Nanobody substitutions against an EVE domain-containing protein

The target is an EVE domain-containing protein from Emiliania huxleyi: FWLIKSEPADYSIAALRVEGRTVWDGVRNPTARKHLRAMQVGDQCLFYHSSCKQIGVVGLATVCRAHYADPADQAWAVVDVEYQDTYRQIISLDALKQHRDGALAGMALFKMSRLSVQPVS

The starting nanobody, numbered sequentially along its chain: QVQLQESGGGLVQAGGSLRLSCAASGNISSLNRLGWYRQAPGKEREFVAGINYVYTAYADSVKGRFTISRDNAKNTVYLQMNSLKPEDTAVYYCAARVSINSPKYWGQGTQVTVSS

The two are predicted to dock like this:
């Protein structure tokens, strides 16, 4: 699994549902670029809403095209994702924190608040 | 900054066609995501159609009737609206953004009115 972050005011899970598929572009962090390059078609991404009233995992997307150069800057990478599911109930940041000493130990989400693309075990 | 100017709205009978245009000016070289939204009186603004460098997308209510296209030489995005219905009556807004997680630039809107 992967986790991808978006501010819902910019791009929400509902926007992905309407569009069906999109390019996950504009990533300018080298660690996130490494993770984008490691994604394979069929990999699942937890869709995470940040900087909003209800912060947490709101749904699921699937990688539908493996990494290629960002058309805006070929030094960076993008992948294509497609809508998979919207959860009836969000998995809040507080709920995720309850597992940080167990199954979610070492998640970058708890250490690196600016990392918009990260692996999930 | 970026400025977006819509045109092509008007009054049309049901079953008719209109073509909306959105001309972009300013620092537009990085506007990779362009789209159309609409807002009917008393309703929230809703997505109509979008275009980026890989995909086009349409709201279910307009699929098969509306077509989004882009002319990069003219810095213009179009919405061809066929088989118009009274339900399509709204102010139509052009929107643009740099990337998936960037704020949108908005045009002023153009009124489309479809009479029965």
């Amino acid at each position: 699994f992967w986790l991808i972050k978006s501010e819902p005011a910019d791009y929400s899970i509902a926007a992905l549902r309407v569009e069906g598929r999109t390019v996950w572009d504009g990533v300018r962090n080298p660690t996130a670029r490494k993770h984008l390059r490691a994604m394979q078609v069929g990999d699942q991404c937890l869709f995470y809403h940040s900087s909003c009233k209800q912060i947490g995992v709101v749904g699921l997307a699937t990688v539908c095209r493996a990494h290629y150069a960002d058309p805006a800057d070929q030094a960076w990478a993008v992948v294509d994702v497609e809508y998979q599911d919207t959860y009836r109930q969000i998995i809040s940041l507080d709920a995720l924190k309850q597992h940080r000493d167990g199954a979610l130990a070492g998640m970058a989400l708890f250490k690196m608040s600016r990392l918009s693309v990260q692996p999930v075990s | 900054q970026v400025q977006l100017q819509e045109s092509g709205g008007g009054l049309v009978q049901a079953g008719g066609s209109l073509r909306l245009s959105c001309a972009a000016s300013g620092n537009i070289s990085s506007l990779n995501r362009l789209g159309w939204y609409r807002q009917a009186p008393g309703k929230e603004r809703e997505f109509v159609a979008g275009i980026n460098y890989v995909y086009t997308a349409y709201a279910d209510s307009v699929k098969g009737r509306f077509t989004i296209s882009r002319d990069n030489a003219k810095n213009t995005v179009y919405l061809q609206m066929n088989s118009l219905k009274p339900e399509d009556t709204a102010v139509y807004y052009c929107a643009a953004r740099v990337s998936i997680n960037s704020p949108k630039y908005w045009g002023q809107g153009t009124q489309v009115t479809v009479s029965s």

All complexes here are computer models, and every binding outcome is a prediction drawn from them, not a measurement.

1. In the starting design, our first incumbent, Tyr53 in CDR2 packs against target Val23, Asp25 and Pro71 and hydrogen-bonds to Asp25. Asn101 in CDR3 hydrogen-bonds to target Ser6. What follows from Tyr53 to Trp with Asn101 to Asp? Result: The pair is predicted to weaken binding greatly, and no reliable complex emerges. Tryptophan may fit poorly, or aspartate may be repelled by nearby target acids.

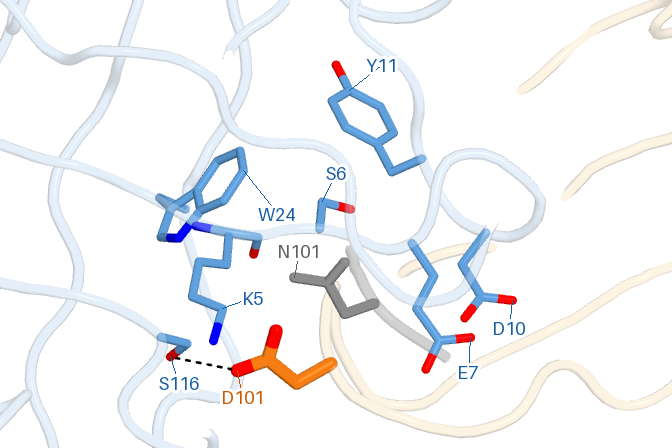
Asn101 to Asp near target Ser6, Asp10 and Trp24, with the old side chain gray, the new one orange and target residues blue. Here and below, any dashes link polar atoms that lie close in one sampled model; the discussion ignores those that don't recur across predictions.

2. Binder Tyr55 in CDR2 lies against target Arg21, Thr22, Val23 and Asp80, hydrogen-bonding to the last, while Ser102 in CDR3 grazes target Asp10. How does Tyr55 to Gly with Ser102 to Asp fare? Result: This variant is a poorer predicted binder, with an uncertain placement. Removing the ring and putting one acid beside another are both plausible costs.

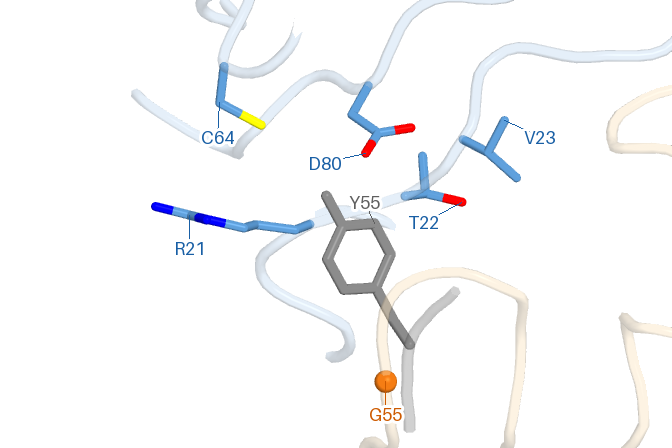
Tyr55 to Gly beside target Arg21, Thr22, Val23 and Asp80.

3. Binder Ala57, also in CDR2, rests against target Glu19. What if Tyr55 to Thr, replacing the ring on the Arg21–Val23 strand, accompanies Ala57 to Leu? Result: The substitutions are expected to hurt badly, and the model finds no dependable arrangement. Threonine probably cannot cover what tyrosine did, and leucine may crowd Glu19.

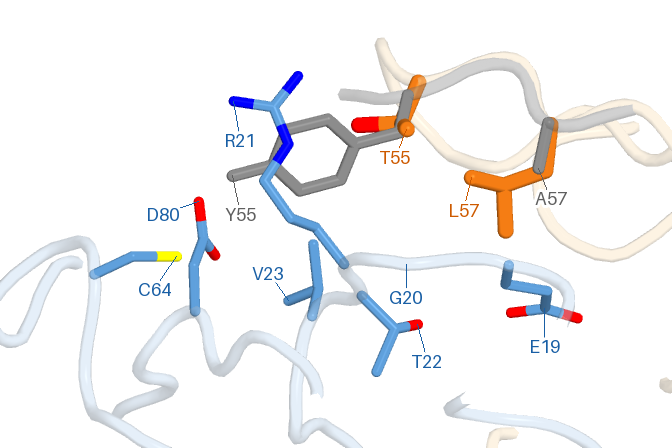
Tyr55 to Thr and Ala57 to Leu, overlaid on the earlier pose, near target Glu19, Arg21 and Asp80.

4. Binder Tyr53 bonds to target Asp25, and Tyr58 in CDR2 only brushes target Val18. What do Tyr53 to Arg and Tyr58 to Leu do? Result: They are predicted to destabilize the complex severely, leaving its geometry unresolved. Arginine could in principle pair with Asp25, but may replace the ring's packing poorly. Leu58 could also contribute.

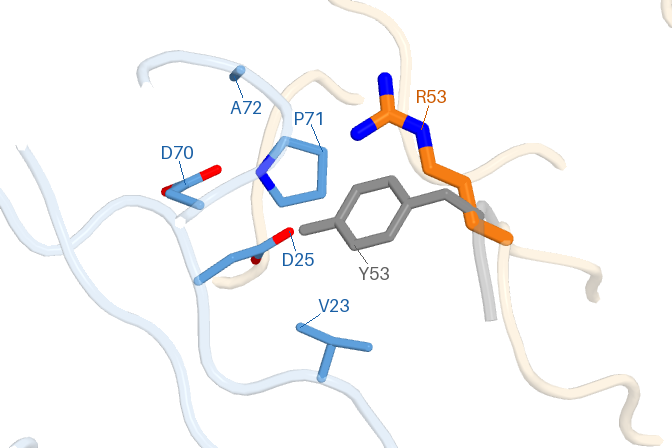
Tyr53 to Arg near target Val23, Asp25 and Pro71.

5. Binder Val54 in CDR2 touches target Val23, and Asn101 bonds to target Ser6. How do Val54 to Leu and Asn101 to His compare with the incumbent? Result: The pair is predicted to strengthen binding and becomes the incumbent. His101 packs against target Trp24 and Gly26 and hydrogen-bonds to the Asp25 backbone. Leu54 makes no consistent contact, and binder Ile100 loses target Thr22. The histidine ring's fit seems the likelier cause, though neither substitution is tested alone.

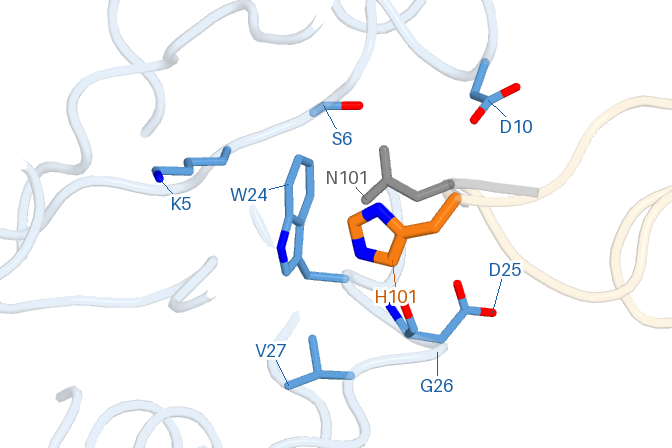
Asn101 to His among target Ser6, Trp24, Asp25 and Gly26.

6. Binder Ile100 in CDR3 packs against target Tyr11 and Trp24, and its backbone bonds to target Asp25. What is the effect of Ile100 to Val? Result: The shorter side chain is expected to hurt. Valine keeps these contacts and adds a backbone bond to target Ser6, and binder Arg97 meets Tyr11, but binder His101 loses its Asp25 bond. One carbon fewer may let the loop settle differently.

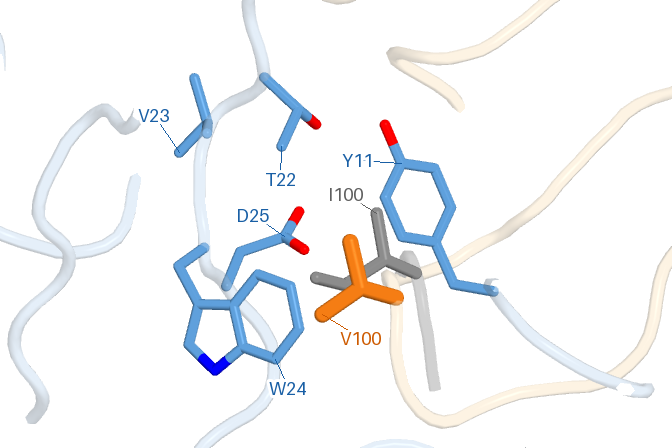
Ile100 to Val beside target Tyr11, Trp24 and Asp25.

7. Binder Tyr55 now contacts target Arg21, Thr22 and Asp80, and Ile100 sits against the two target rings. What about Tyr55 to Asn together with Ile100 to Val? Result: Weaker binding is predicted. Asn55 bonds to the target Glu19 backbone, binder Leu54 moves onto target Arg21, Thr22 and Val23, and Val100 keeps isoleucine's contacts. However, binder Tyr53 and His101 both lose their bonds to Asp25, which may outweigh the gains.

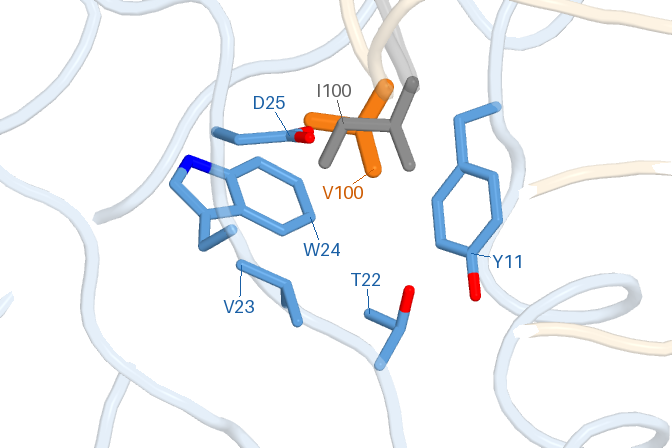
Ile100 to Val with target Tyr11, Trp24 and Asp25.

8. Binder Asn52 in CDR2 hydrogen-bonds to target Glu19, and Ser99 in CDR3 touches target Asp25. What comes of Asn52 to Phe and Ser99 to Leu? Result: Predicted binding is essentially unchanged, so the incumbent stays. Phe52 packs against Glu19, Leu99 covers Asp25 and Gly26, and binder His101 shifts from those two toward target Ser6. Added packing may offset the lost hydrogen bonds.

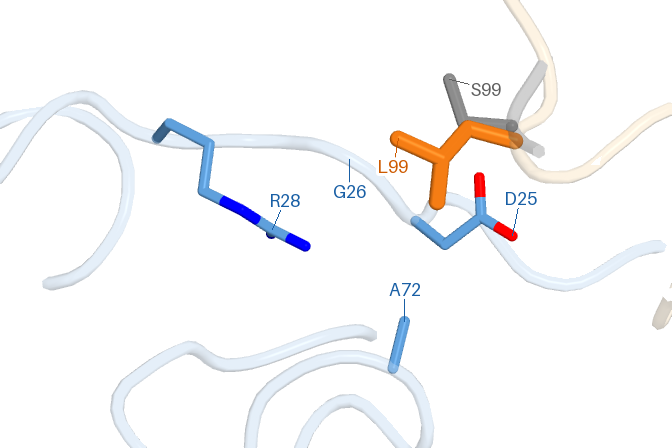
Ser99 to Leu near target Asp25 and Gly26.

9. Binder Tyr53 spans target Val23, Asp25 and Pro71, while Val98 in CDR3 scarcely reaches Asp25. How does Tyr53 to Arg fare alongside Val98 to Ile? Result: The variant is a poorer predicted binder. Arg53 retains only Pro71, forming no salt bridge, and Ile98 stays marginal. In CDR1, binder Arg33 loses its bonds to target Thr22, Val23 and Asp25, with Asn32 taking over the latter two. A nearby acid apparently does not make arginine a substitute for the ring.

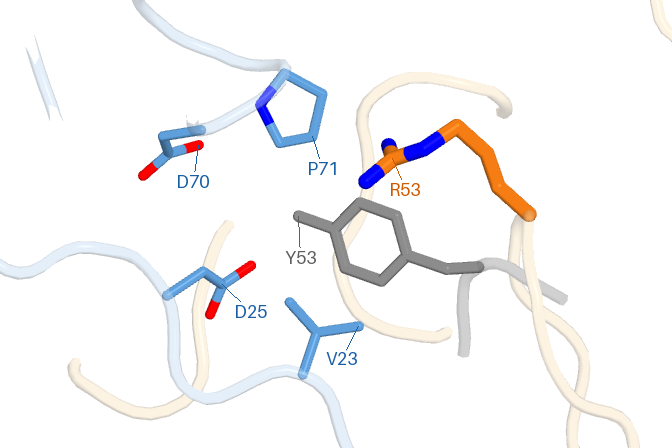
Tyr53 to Arg with target Val23, Asp25 and Pro71.

10. What does Tyr55 to Gly do alone, removing the binder side chain that meets target Arg21, Thr22 and Asp80? Result: It is predicted to destabilize the complex sharply. Gly55 holds no lasting contact. Binder Leu54 moves onto Thr22 and Val23, but Tyr53 leaves target Asp25 and His101 leaves target Gly26. Glycine offers neither packing nor a side-chain bond, and may loosen the loop.

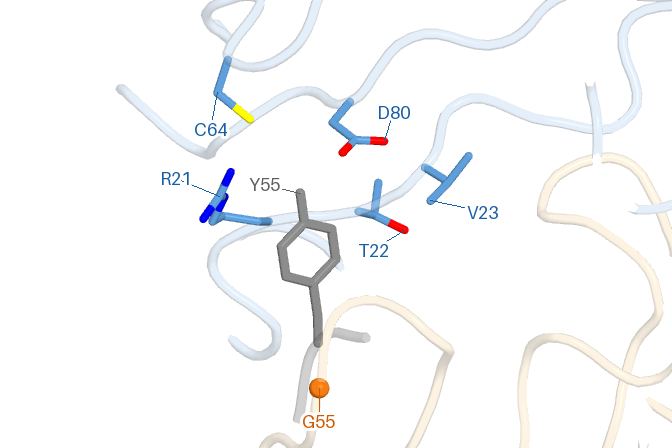
Tyr55 to Gly near target Arg21, Thr22 and Asp80.

11. Binder Arg97 in CDR3 hydrogen-bonds to the backbone of target Asp10. What happens with Arg97 to Ala? Result: The substitution is expected to help, and this variant is the new incumbent. Alanine makes no persistent contact, but binder Lys104 picks up the Asp10 backbone bond. The long arginine may have cost more in crowding or lost freedom than its replaceable bond was worth.

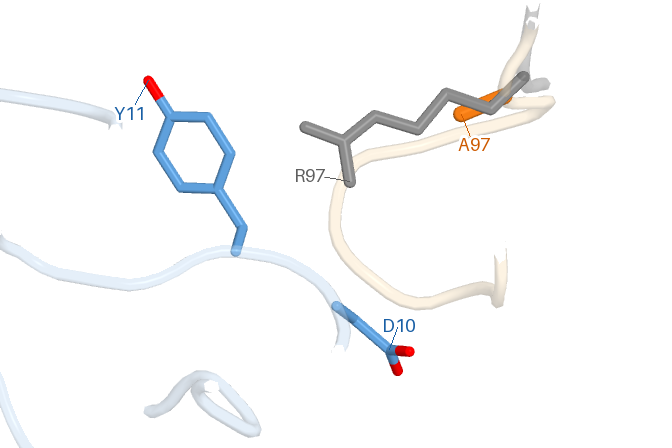
Arg97 to Ala near target Asp10 and Tyr11.

12. Binder Tyr53 still covers target Val23, Asp25 and Pro71, and Pro103 in CDR3 skims target Asp10. What of Tyr53 to Asn with Pro103 to Asn? Result: Predicted binding weakens greatly. Asn53 keeps only Pro71, and binder Asn52 loses its bond to target Glu19. New contacts, including an Asn103 backbone bond to Asp10 and a salt bridge from binder Arg33 to Glu19, do not compensate. Losing the ring or proline's stiffness could be responsible.

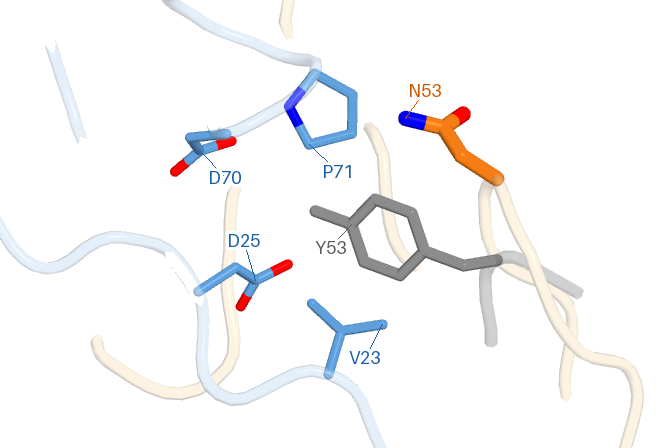
Tyr53 to Asn beside target Val23, Asp25 and Pro71.

13. Binder Leu31 in CDR1 has no regular target contact, Ile100 meets target Tyr11 and Trp24, and Lys104 bonds to target Asp10. How do Leu31 to Ile, Ile100 to Val and Lys104 to Ile fare together? Result: They are expected to make little difference, and none is kept. Ile31 stays uninvolved, Val100 preserves the packing, Ile104 just brushes target Ala9 and Asp10, and binder His101 loses its Asp25 bond. The contacts do not explain why these losses are tolerated.

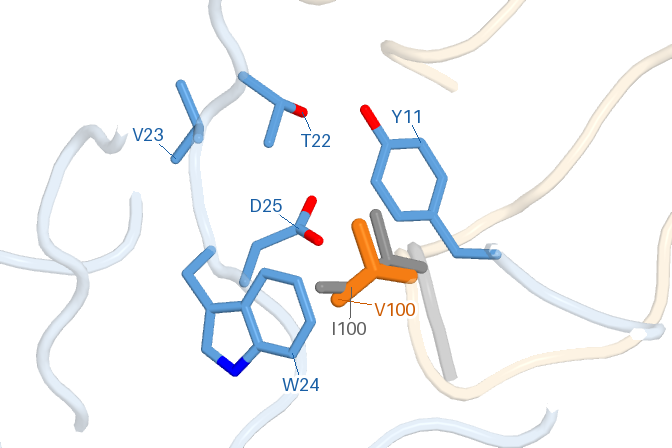
Ile100 to Val against target Tyr11 and Trp24.

14. With binder Ile100 against target Tyr11 and Trp24 and Pro103 at the edge of target Asp10, what do Ile100 to Thr and Pro103 to Glu do? Result: This pair is predicted to weaken binding. Thr100 adds hydrogen bonds to target Ser6 and Asp25 but loses Trp24, and binder His101 trades target Gly26 for a bond to the Lys5 backbone. Glu103 hardly engages Asp10. Polar bonds may poorly replace hydrophobic packing here, and the added acid may be repelled.

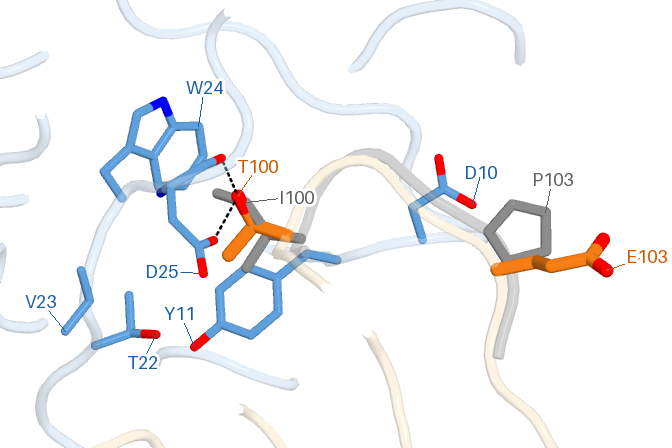
Ile100 to Thr and Pro103 to Glu near target Asp10, Tyr11, Trp24 and Asp25.

15. Binder Leu31 lacks a steady partner, Tyr55 contacts target Arg21, Thr22 and Asp80, and Ile100 contacts target Tyr11 and Trp24. What results from Leu31 to Ile, Tyr55 to Asn and Ile100 to Val? Result: The variant is a better predicted binder, and all three carry forward. Asn55 bonds to the target Glu19 backbone, with binder Leu54 lying where tyrosine made its contacts. Val100 keeps its packing and makes backbone bonds to target Ser6 and Asp25. Binder Asn32 replaces Arg33 at target Val23 and Asp25, while Ile31 remains off the interface. Asn55 and Val100 were predicted to hurt in variant 7, so their value seems to depend on Ala97, Ile31 or both.

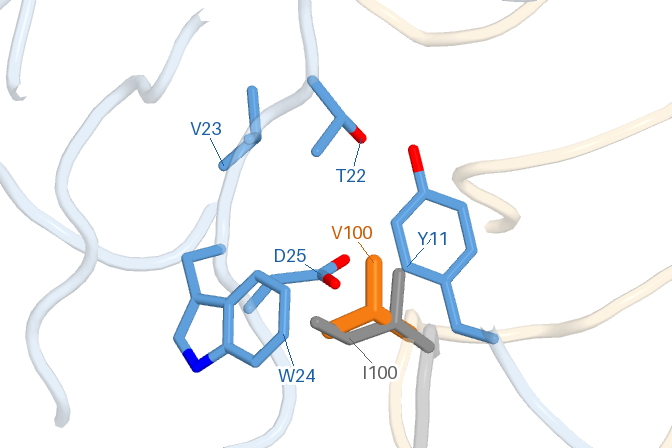
Ile100 to Val among target Tyr11, Trp24 and Asp25.

16. Binder Ser99 rests against target Asp25. What does Ser99 to Gly do? Result: A large loss of binding is predicted, with no trustworthy placement on the target. Since leucine was tolerated in variant 8, the hydroxyl is probably dispensable. Glycine more likely removes needed packing or makes CDR3 too flexible.

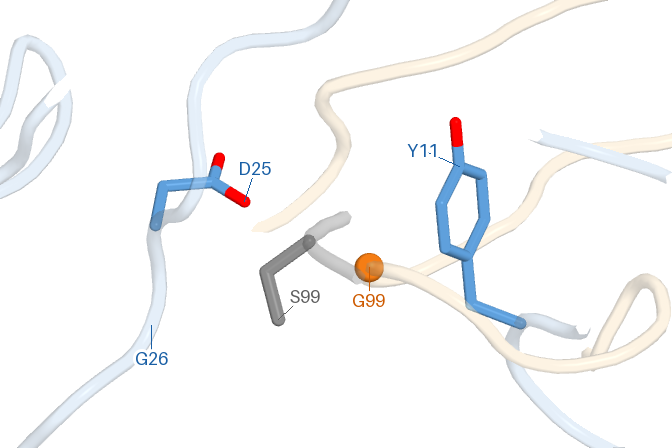
Ser99 to Gly, overlaid on the earlier pose, near target Tyr11, Asp25 and Gly26.

17. Binder Tyr53 now packs against target Val23 and Pro71. Leu54 covers target Arg21, Thr22, Val23 and Asp80, with a backbone bond to Arg21. How do Tyr53 to Gly and Leu54 to Val compare? Result: They are expected to hurt. Gly53 loses hold of the target, and Val54 keeps the packing without the bond. Binder Asn32 also loosens from Val23 and Asp25, though Arg33 and Asn52 gain Thr22. The missing ring is a likely contributor.

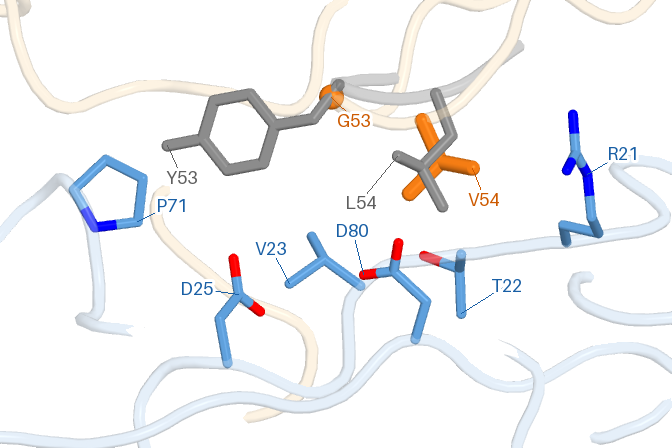
Tyr53 to Gly and Leu54 to Val near target Arg21, Thr22, Val23 and Pro71.

18. Binder Asn32 bonds to target Asp25 and the Val23 backbone, Leu54 lies along the Arg21–Val23 strand, and Ser102 grazes target Asp10. What follows from Asn32 to Ser, Leu54 to Phe and Ser102 to Tyr? Result: The variant is a much poorer predicted binder. Ser32 loses both bonds, Phe54 keeps leucine's packing without its backbone bond, and Tyr102 stays peripheral. Binder Tyr53 also leaves target Pro71. Serine may be too short and phenylalanine too bulky, but their effects cannot be separated.

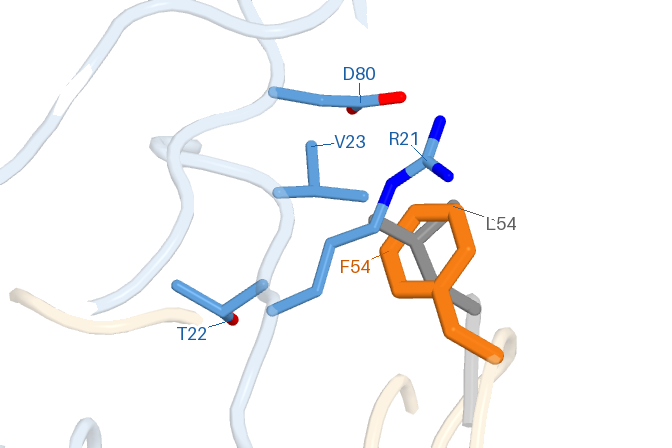
Leu54 to Phe against target Arg21, Thr22, Val23 and Asp80.

19. What does Tyr53 to Val do to the binder's contact with target Val23 and Pro71? Result: It is predicted to destabilize the complex. Valine only skims Val23 and misses Pro71. Hydrophobicity alone seems insufficient here without the reach of the tyrosine ring.

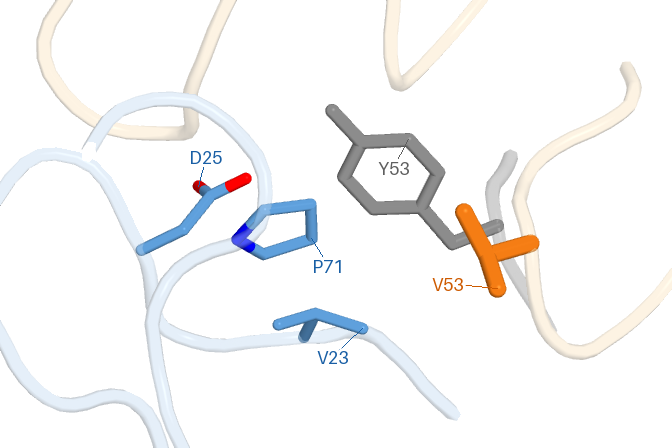
Tyr53 to Val near target Val23, Asp25 and Pro71.

The best design overall is variant 15, a far better predicted binder than the start, with a confidently modelled interface. It carries Leu31 to Ile, Val54 to Leu, Tyr55 to Asn, Arg97 to Ala, Ile100 to Val and Asn101 to His.

Its sequence is: QVQLQESGGGLVQAGGSLRLSCAASGNISSINRLGWYRQAPGKEREFVAGINYLNTAYADSVKGRFTISRDNAKNTVYLQMNSLKPEDTAVYYCAAAVSVHSPKYWGQGTQVTVSS

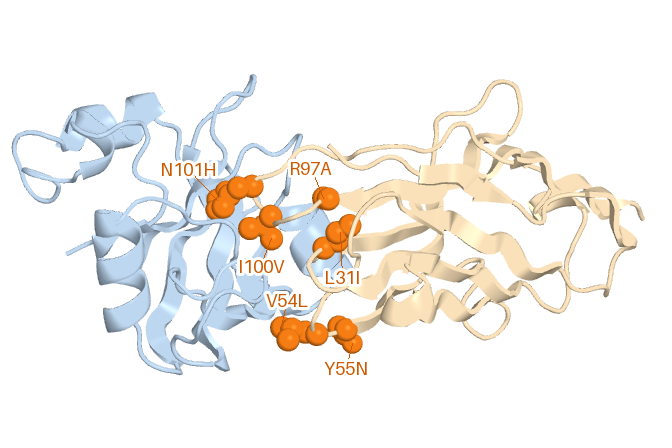
The final complex, with the target pale blue, the binder pale orange and side chains that differ from the start as orange spheres.

The predictions favor a binder that covers the target's Arg21–Val23 strand and hydrogen-bonds to its exposed backbone. In CDR2, that means tyrosine at 53 reaching target Val23 and Pro71, leucine at 54 along the strand, and asparagines at 52 and 55 bonding around target Glu19 and Arg21. Asn55 is favored only with its accompanying substitutions; in the earlier settings, tyrosine does better. From CDR1, Asn32 bonds to target Val23 and Asp25, and Arg33 pairs with target Glu19.

In CDR3, the models favor a small residue at 97, a side chain at 99, a branched hydrophobic residue at 100 against target Tyr11 and Trp24, and histidine at 101 beside Trp24 and Gly26. They disfavor replacing Tyr53 and placing glycine at 55 or 99. Acids at 101 to 103, near target Asp10, also look unpromising, although each is tried only alongside another substitution.